# Designing a nanobody against a Bacillus phage tail spike protein

The target is a tail spike protein from a Bacillus phage, possibly a single domain of it: MSKANHLLHIVDYKTDQIIGVIQEKNYWNDIRQWEIKNNIDQLEFNTMDGTKESAKLMQQNLIVKQTRDGTFVSYVITESEQDATDRSKKIHALGEHTKLKKAAVIKPQTLQA

The starting nanobody, numbered sequentially along its chain: QVQLVESGGGLVQPRGSLRLSCAASGFTRRPLAMSWYRQAPGKEREMVSTIFIGHGYTNYSDSVKGRFTISRDNAKNTVYLHMNSLKPEDTAVYYCNAWTIRGNPWGQGTQVTVSS

Structure prediction before any mutation:
Amino acid sequence: MSKANHLLHIVDYKTDQIIGVIQEKNYWNDIRQWEIKNNIDQLEFNTMDGTKESAKLMQQNLIVKQTRDGTFVSYVITESEQDATDRSKKIHALGEHTKLKKAAVIKPQTLQA
Amino acid sequence: QVQLVESGGGLVQPRGSLRLSCAASGFTRRPLAMSWYRQAPGKEREMVSTIFIGHGYTNYSDSVKGRFTISRDNAKNTVYLHMNSLKPEDTAVYYCNAWTIRGNPWGQGTQVTVSS
């Protein structure tokens, strides 16, 4: 099947470019909480601490993944928690549905032409 | 402004090949990914393939896996869809789409018709 559906892409908030990728085998306990009624879309997952990729999981950077229908969802990393006993890092990230909403609302009609 | 221009569509016989191109311009920063979608008459638009910019990872729908290849020429900001072993069910308008943090622009489409 598609491997891209299972990849977590790390996007640098300053450049808007992909700077790392976490493959499915390298993260676990991934949970998406999506509740339309409460405007909640959150992502959390664990990965190994001390890797090149995990070092890029900093506040304000984005986690981007492609869903099965080809659309993309993005999450701003808000915090990380280290667990020294198993050398893991737990990431909490908040969905950026407001960016998509702003793009749609910022008005195709305000463009000249 | 941001533009995506598809080309390379046409009429082709079954088991034939075609290369579609999507030329991207006007982006302030490179997209995170470029995708091909297609829409046949009476059907919903469906994802065909995606390439992630930077690392080059790719994704394909099951219906085209093994037959289509997506690639990118970084120097020209152009994404290609190499379509081999074409079938009548591949007949559709093929659209290029970019994913950026700021938006998801679409091209106008190019028609691919697979018929004897």

Nothing here is measured in a lab: every structure and every effect on binding is a computer prediction.

## CDR2 and CDR3

Problem: Binder Thr50 packs against target Gln66 and hydrogen-bonds to it. What does T50G do?

Solution: It is predicted to weaken binding sharply, so the starting design remains the template. The mutant cannot be placed reliably on the target. Glycine has no side chain to offer Gln66 and may also loosen the binder's backbone.

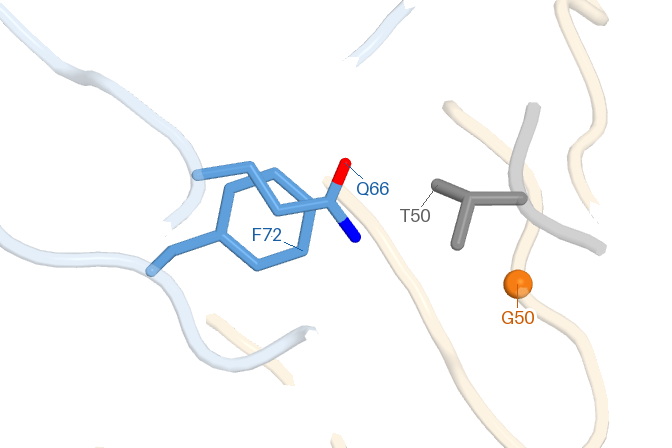
T50G beside target Gln66 and Phe72, with the old side chain gray, the new one orange and target residues blue. Each close-up shows one of several predicted models, with close polar atoms joined by dashes; only those that persist from model to model count as bonds in the text.

Problem: Binder Phe52 touches target Ala4, His9, Ile18, Gln66 and Phe72, while binder Ile101 touches target Asp16 and Leu62. How do F52W and I101L fare together?

Solution: Predicted affinity rises, and this mutant becomes the template. The pose shifts, with Trp52 trading target Ala4 and Gln66 for Val64 and Lys65, while Leu101 keeps the same partners. The larger ring may cover this mostly hydrophobic patch better, though neither replacement can be credited alone.

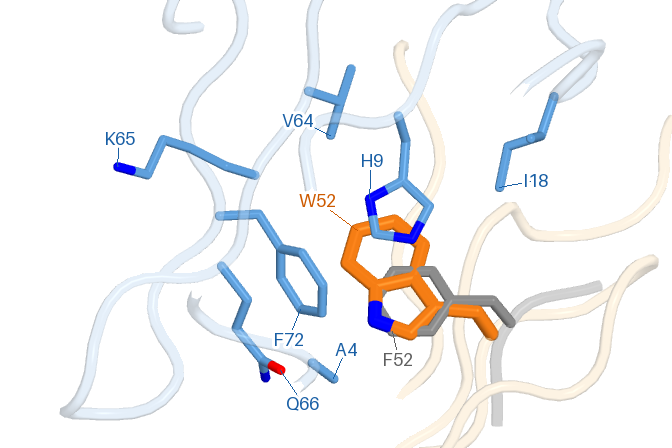
F52W among target His9, Ile18, Val64, Lys65 and Phe72.

Problem: Binder Tyr57 rests on target Leu7 and Val21 and hydrogen-bonds to Gln23; binder Thr58 grazes target Ala4. What follows from Y57F with T58I?

Solution: Predicted binding holds level, and the template stays. In a shifted pose, Phe57 keeps the packing without the hydrogen bond, and Ile58 finds no lasting partner. The tyrosine hydroxyl seems dispensable.

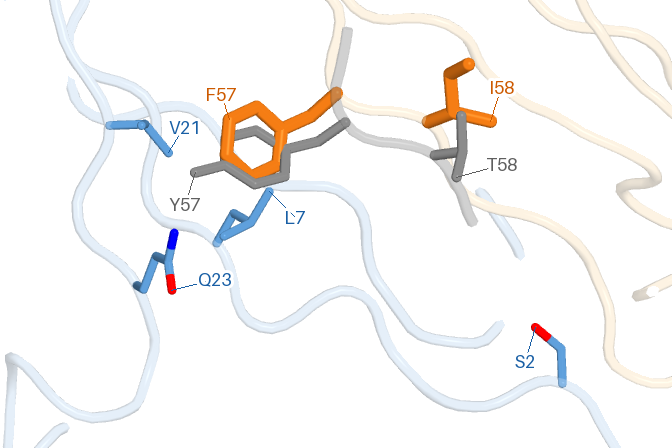
Y57F and T58I near target Leu7, Val21 and Gln23.

Problem: In CDR3, binder Trp99 lies against target Val64 and Phe72. What happens with W99Y?

Solution: This replacement is predicted to strengthen binding and joins the template. Tyr99 touches the same residues, and binder Trp52 lets go of target Lys65. The contacts do not explain the gain.

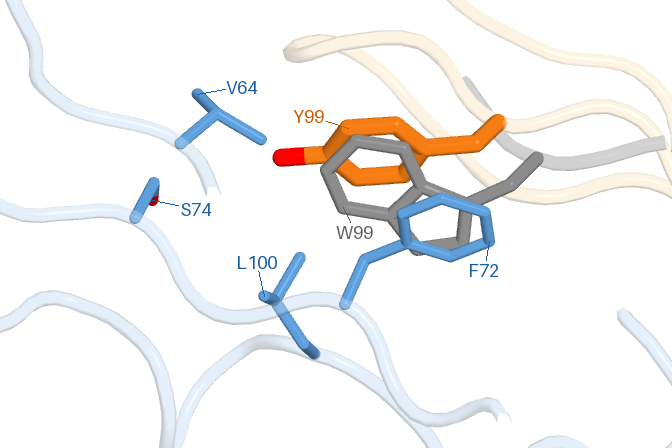
W99Y beside target Val64 and Phe72.

Problem: Binder Ser35, in CDR1, only brushes target Gln66 and Phe72, and binder Tyr99 sits on Val64 and Phe72. What about S35R plus Y99H?

Solution: The mutant is expected to be a far weaker binder and is dropped. No dependable pose emerges. A long, charged arginine may crowd the interface, or the more polar histidine may suit the hydrophobic surface poorly; either could be responsible.

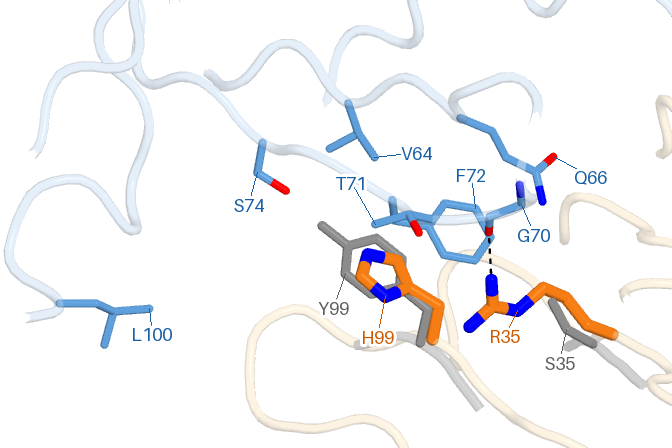
S35R and Y99H around target Val64, Gln66 and Phe72.

## Around CDR1 and CDR2

Problem: Binder Tyr57 now touches target Leu7 and hydrogen-bonds to Gln23. How does Y57V compare?

Solution: Predicted affinity barely moves, leaving the template in place. The pose shifts and Val57 touches only Leu7, suggesting that a small hydrophobic side chain suffices.

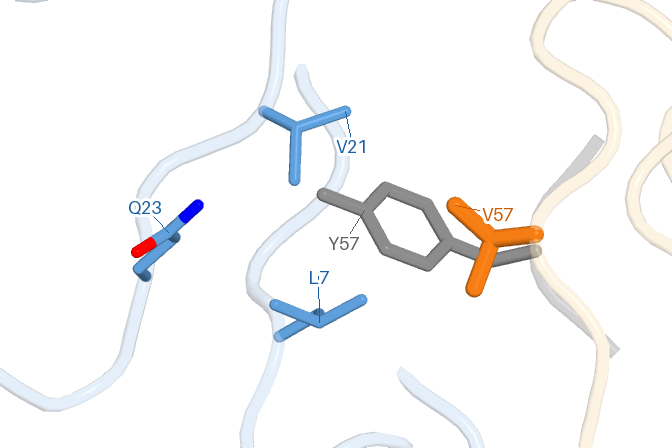
Y57V near target Leu7, Val21 and Gln23.

Problem: Binder Arg30 hydrogen-bonds to target Gln17 through both backbone and side chain. What does R30H change?

Solution: Binding is predicted to stay about the same, so Arg30 remains. His30 keeps only the backbone bond, and binder Arg29 loses its bond to the backbone of target Lys14. Neither lost bond appears essential.

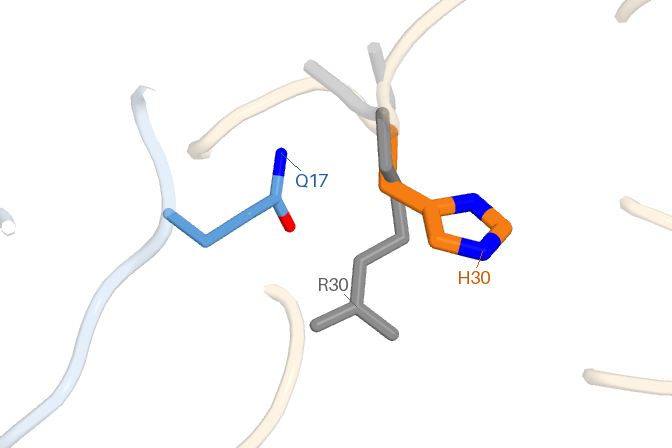
R30H beside target Gln17.

Problem: Binder His55 hydrogen-bonds to target His9 and packs against His9, Ile18 and Val21, while binder Tyr57 meets target Leu7 and Gln23. What comes of H55T with Y57P?

Solution: The pair is predicted to bind much like the template and is not kept. Thr55 retains the His9 bond and Val21 contact, and Pro57 retains Leu7, which may be enough. Binder Arg29 loses its bond to target Lys14, and Arg30 its side-chain bond to Gln17.

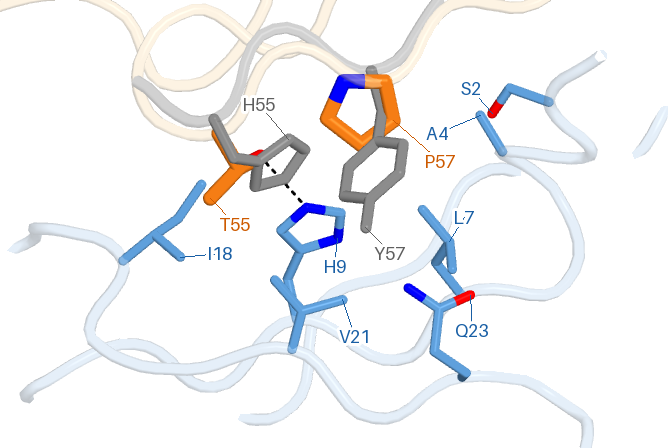
H55T and Y57P near target Leu7, His9, Ile18, Val21 and Gln23.

Problem: Binder Ile53 makes only glancing contact with target Ile18. Does I53L matter?

Solution: Predicted affinity is essentially unchanged, and the template stands. Leu53 has no consistent partner, so this side chain probably contributes little directly.

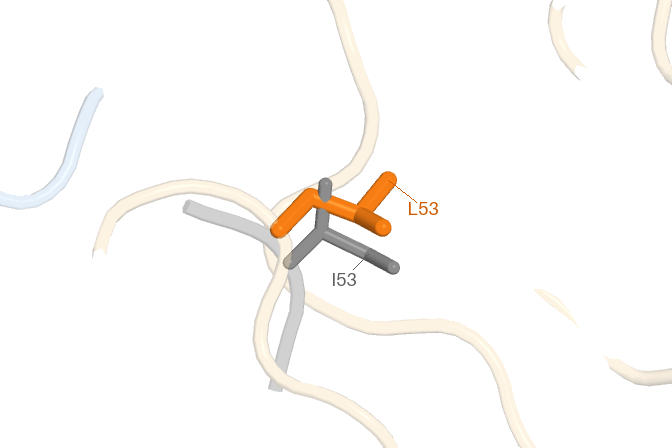
I53L, with no target residue close enough to draw.

## Across the binding loops

Problem: Binder Gly103, in CDR3, has no regular contact with the target. What does G103F bring?

Solution: No real change in binding is predicted, so glycine stays. Phe103 also fails to engage the target, and its bulk presumably has nothing to pack against.

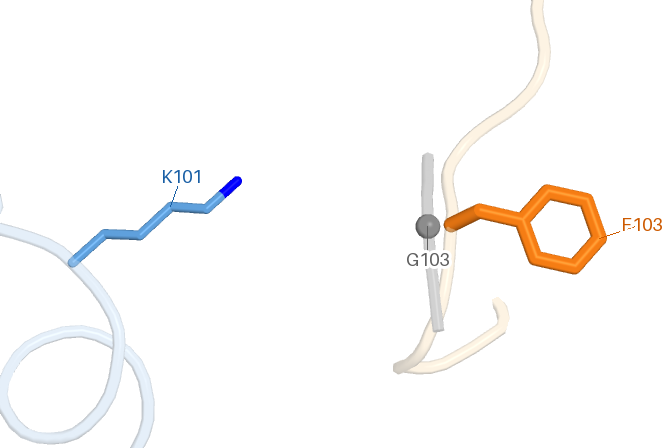
G103F near target Lys101.

Problem: Binder Trp52 packs against target His9, Ile18, Val64 and Phe72. What is the effect of W52H?

Solution: Predicted affinity falls steeply, and tryptophan is retained. His52 reaches only His9 and Phe72, and binder Thr50 loses its own contact with Phe72. The smaller, more polar ring probably leaves Ile18 and Val64 poorly covered.

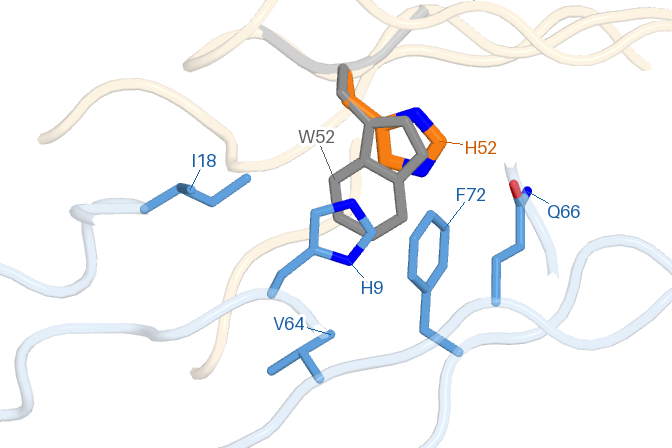
W52H among target His9, Ile18, Val64 and Phe72.

Problem: Binder Arg29 hydrogen-bonds to the backbone of target Lys14 and Thr15, packs on Thr15 and Asp16, and forms a salt bridge with Asp16. How does R29K do?

Solution: It is expected to bind about equally well, and the template is unchanged. Lys29 keeps only the packing and salt bridge with Asp16, so the charge may matter more than the hydrogen bonds.

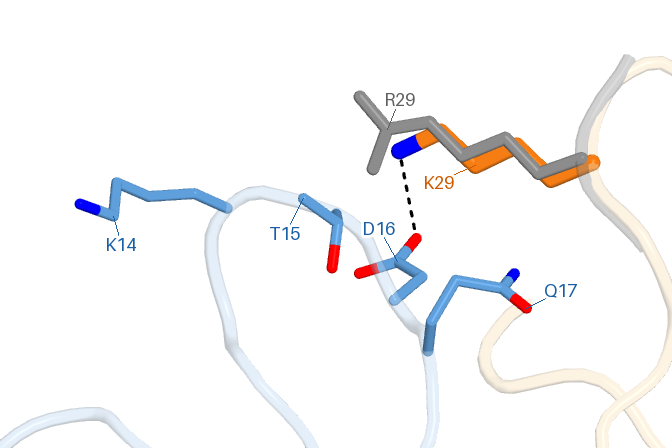
R29K beside target Lys14, Thr15 and Asp16.

Problem: Binder Leu101 touches target Asp16 and Leu62. What happens with L101F?

Solution: The mutant is predicted to bind more weakly and is set aside. Phe101 adds target Val11 and Val64, but binder Arg30 loses its backbone and side-chain bonds to Gln17, and Arg29 its bond to Lys14. The ring may gain its packing by displacing CDR1.

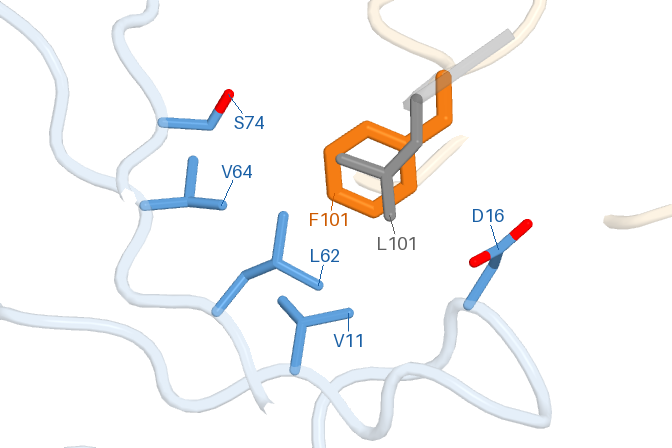
L101F among target Val11, Asp16, Leu62 and Val64.

Problem: Binder Asn104 has no persistent partner on the target. Does N104V make a difference?

Solution: Predicted binding is much as before, so asparagine stays. Val104 makes no lasting contact either, suggesting that it lies outside the interface.

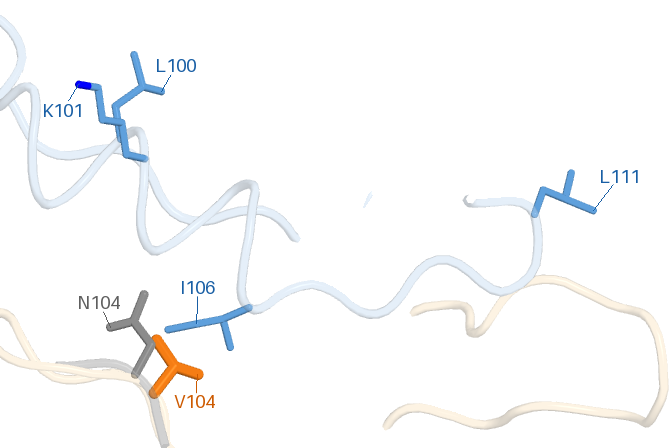
N104V near target Leu100, Lys101, Ile106 and Leu111.

## Along the target strand around Ile18

Problem: Binder His55 hydrogen-bonds to target His9 and lies against His9, Ile18 and Val21. What does H55Y do?

Solution: It is predicted to boost binding, giving a new template. Tyr55 leaves His9, packs along target Ile18, Ile19, Gly20 and Val21, and hydrogen-bonds to the Ile19 backbone. Binder Trp52 also regains target Lys65. The longer aromatic side chain seems a better match for this strand.

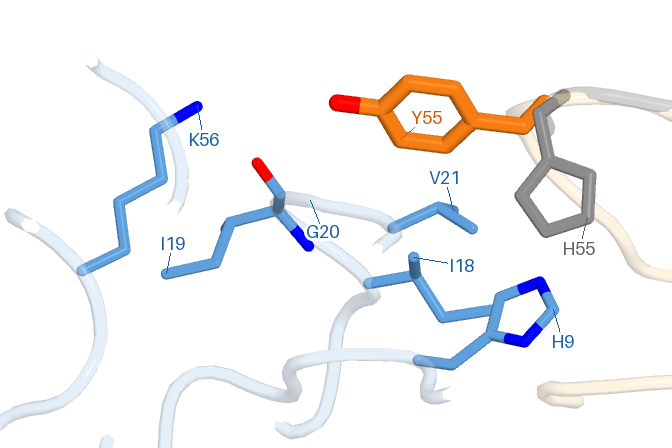
H55Y beside target His9, Ile18, Ile19, Gly20 and Val21.

Problem: In CDR1, binder Leu32 nestles against target Val11, Gln17 and Ile18. How does L32F fare?

Solution: The replacement is predicted to diminish binding greatly and is discarded. Phe32 keeps Val11 and Ile18 but swaps Gln17 for Asp16. Binder Arg30 loses its hydrogen bonds to Gln17, and Trp52 loses target Lys65. The ring is probably too bulky for CDR1 to sit close.

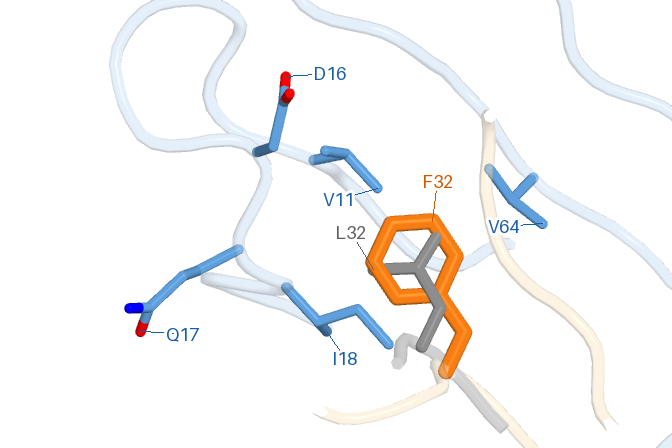
L32F among target Val11, Asp16, Gln17 and Ile18.

Problem: With binder Leu32 still against target Val11, Gln17 and Ile18, what does L32A do?

Solution: Predicted affinity falls, and leucine stays. Ala32 reaches only Ile18. Binder Leu101 picks up target Val11, but Arg30 again loses its bonds to Gln17, and Thr50 loses Phe72. Alanine likely underfills a space that leucine fits.

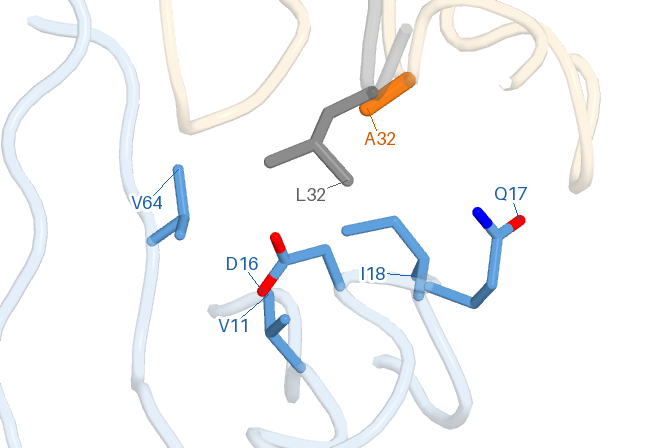
L32A among target Val11, Gln17 and Ile18.

## What this target wants from a binder

The best design carries F52W, H55Y, W99Y and I101L. It has a confidently modelled interface and is predicted to bind far more tightly than the starting nanobody.

Its sequence: QVQLVESGGGLVQPRGSLRLSCAASGFTRRPLAMSWYRQAPGKEREMVSTIWIGYGYTNYSDSVKGRFTISRDNAKNTVYLHMNSLKPEDTAVYYCNAYTLRGNPWGQGTQVTVSS

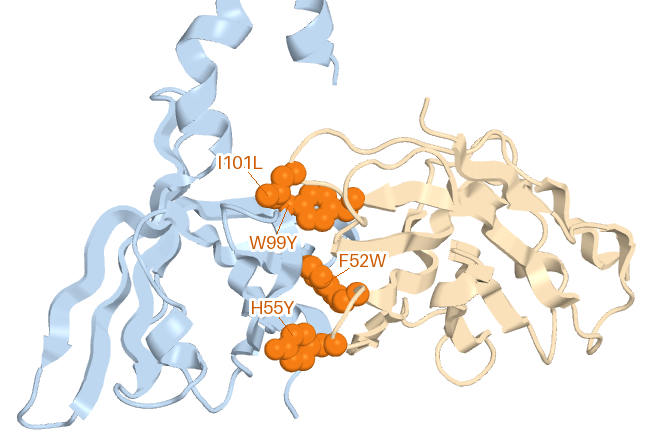
The final complex, with the target pale blue, the binder pale orange and the changed side chains as orange spheres.

The predictions favor aromatic side chains over the target's hydrophobic strands: binder Trp52 across Ile18, Val64 and Phe72, Tyr99 on Val64 and Phe72, and Tyr55 along Ile18 to Val21. They also favor keeping binder Thr50 against target Gln66, and leucine at binder positions 32 and 101. Either arginine or lysine at binder position 29 can pair with target Asp16.

Binder positions 30, 53, 57, 103 and 104 tolerate the replacements tried, with no predicted gain. The models argue against glycine at 50, histidine at 52, alanine at 32, phenylalanine at 32 or 101, and Arg35 combined with His99. Above all, extra packing should not cost the hydrogen bond from the backbone of binder residue 30 to target Gln17, whose loss repeatedly accompanies weaker predicted binding.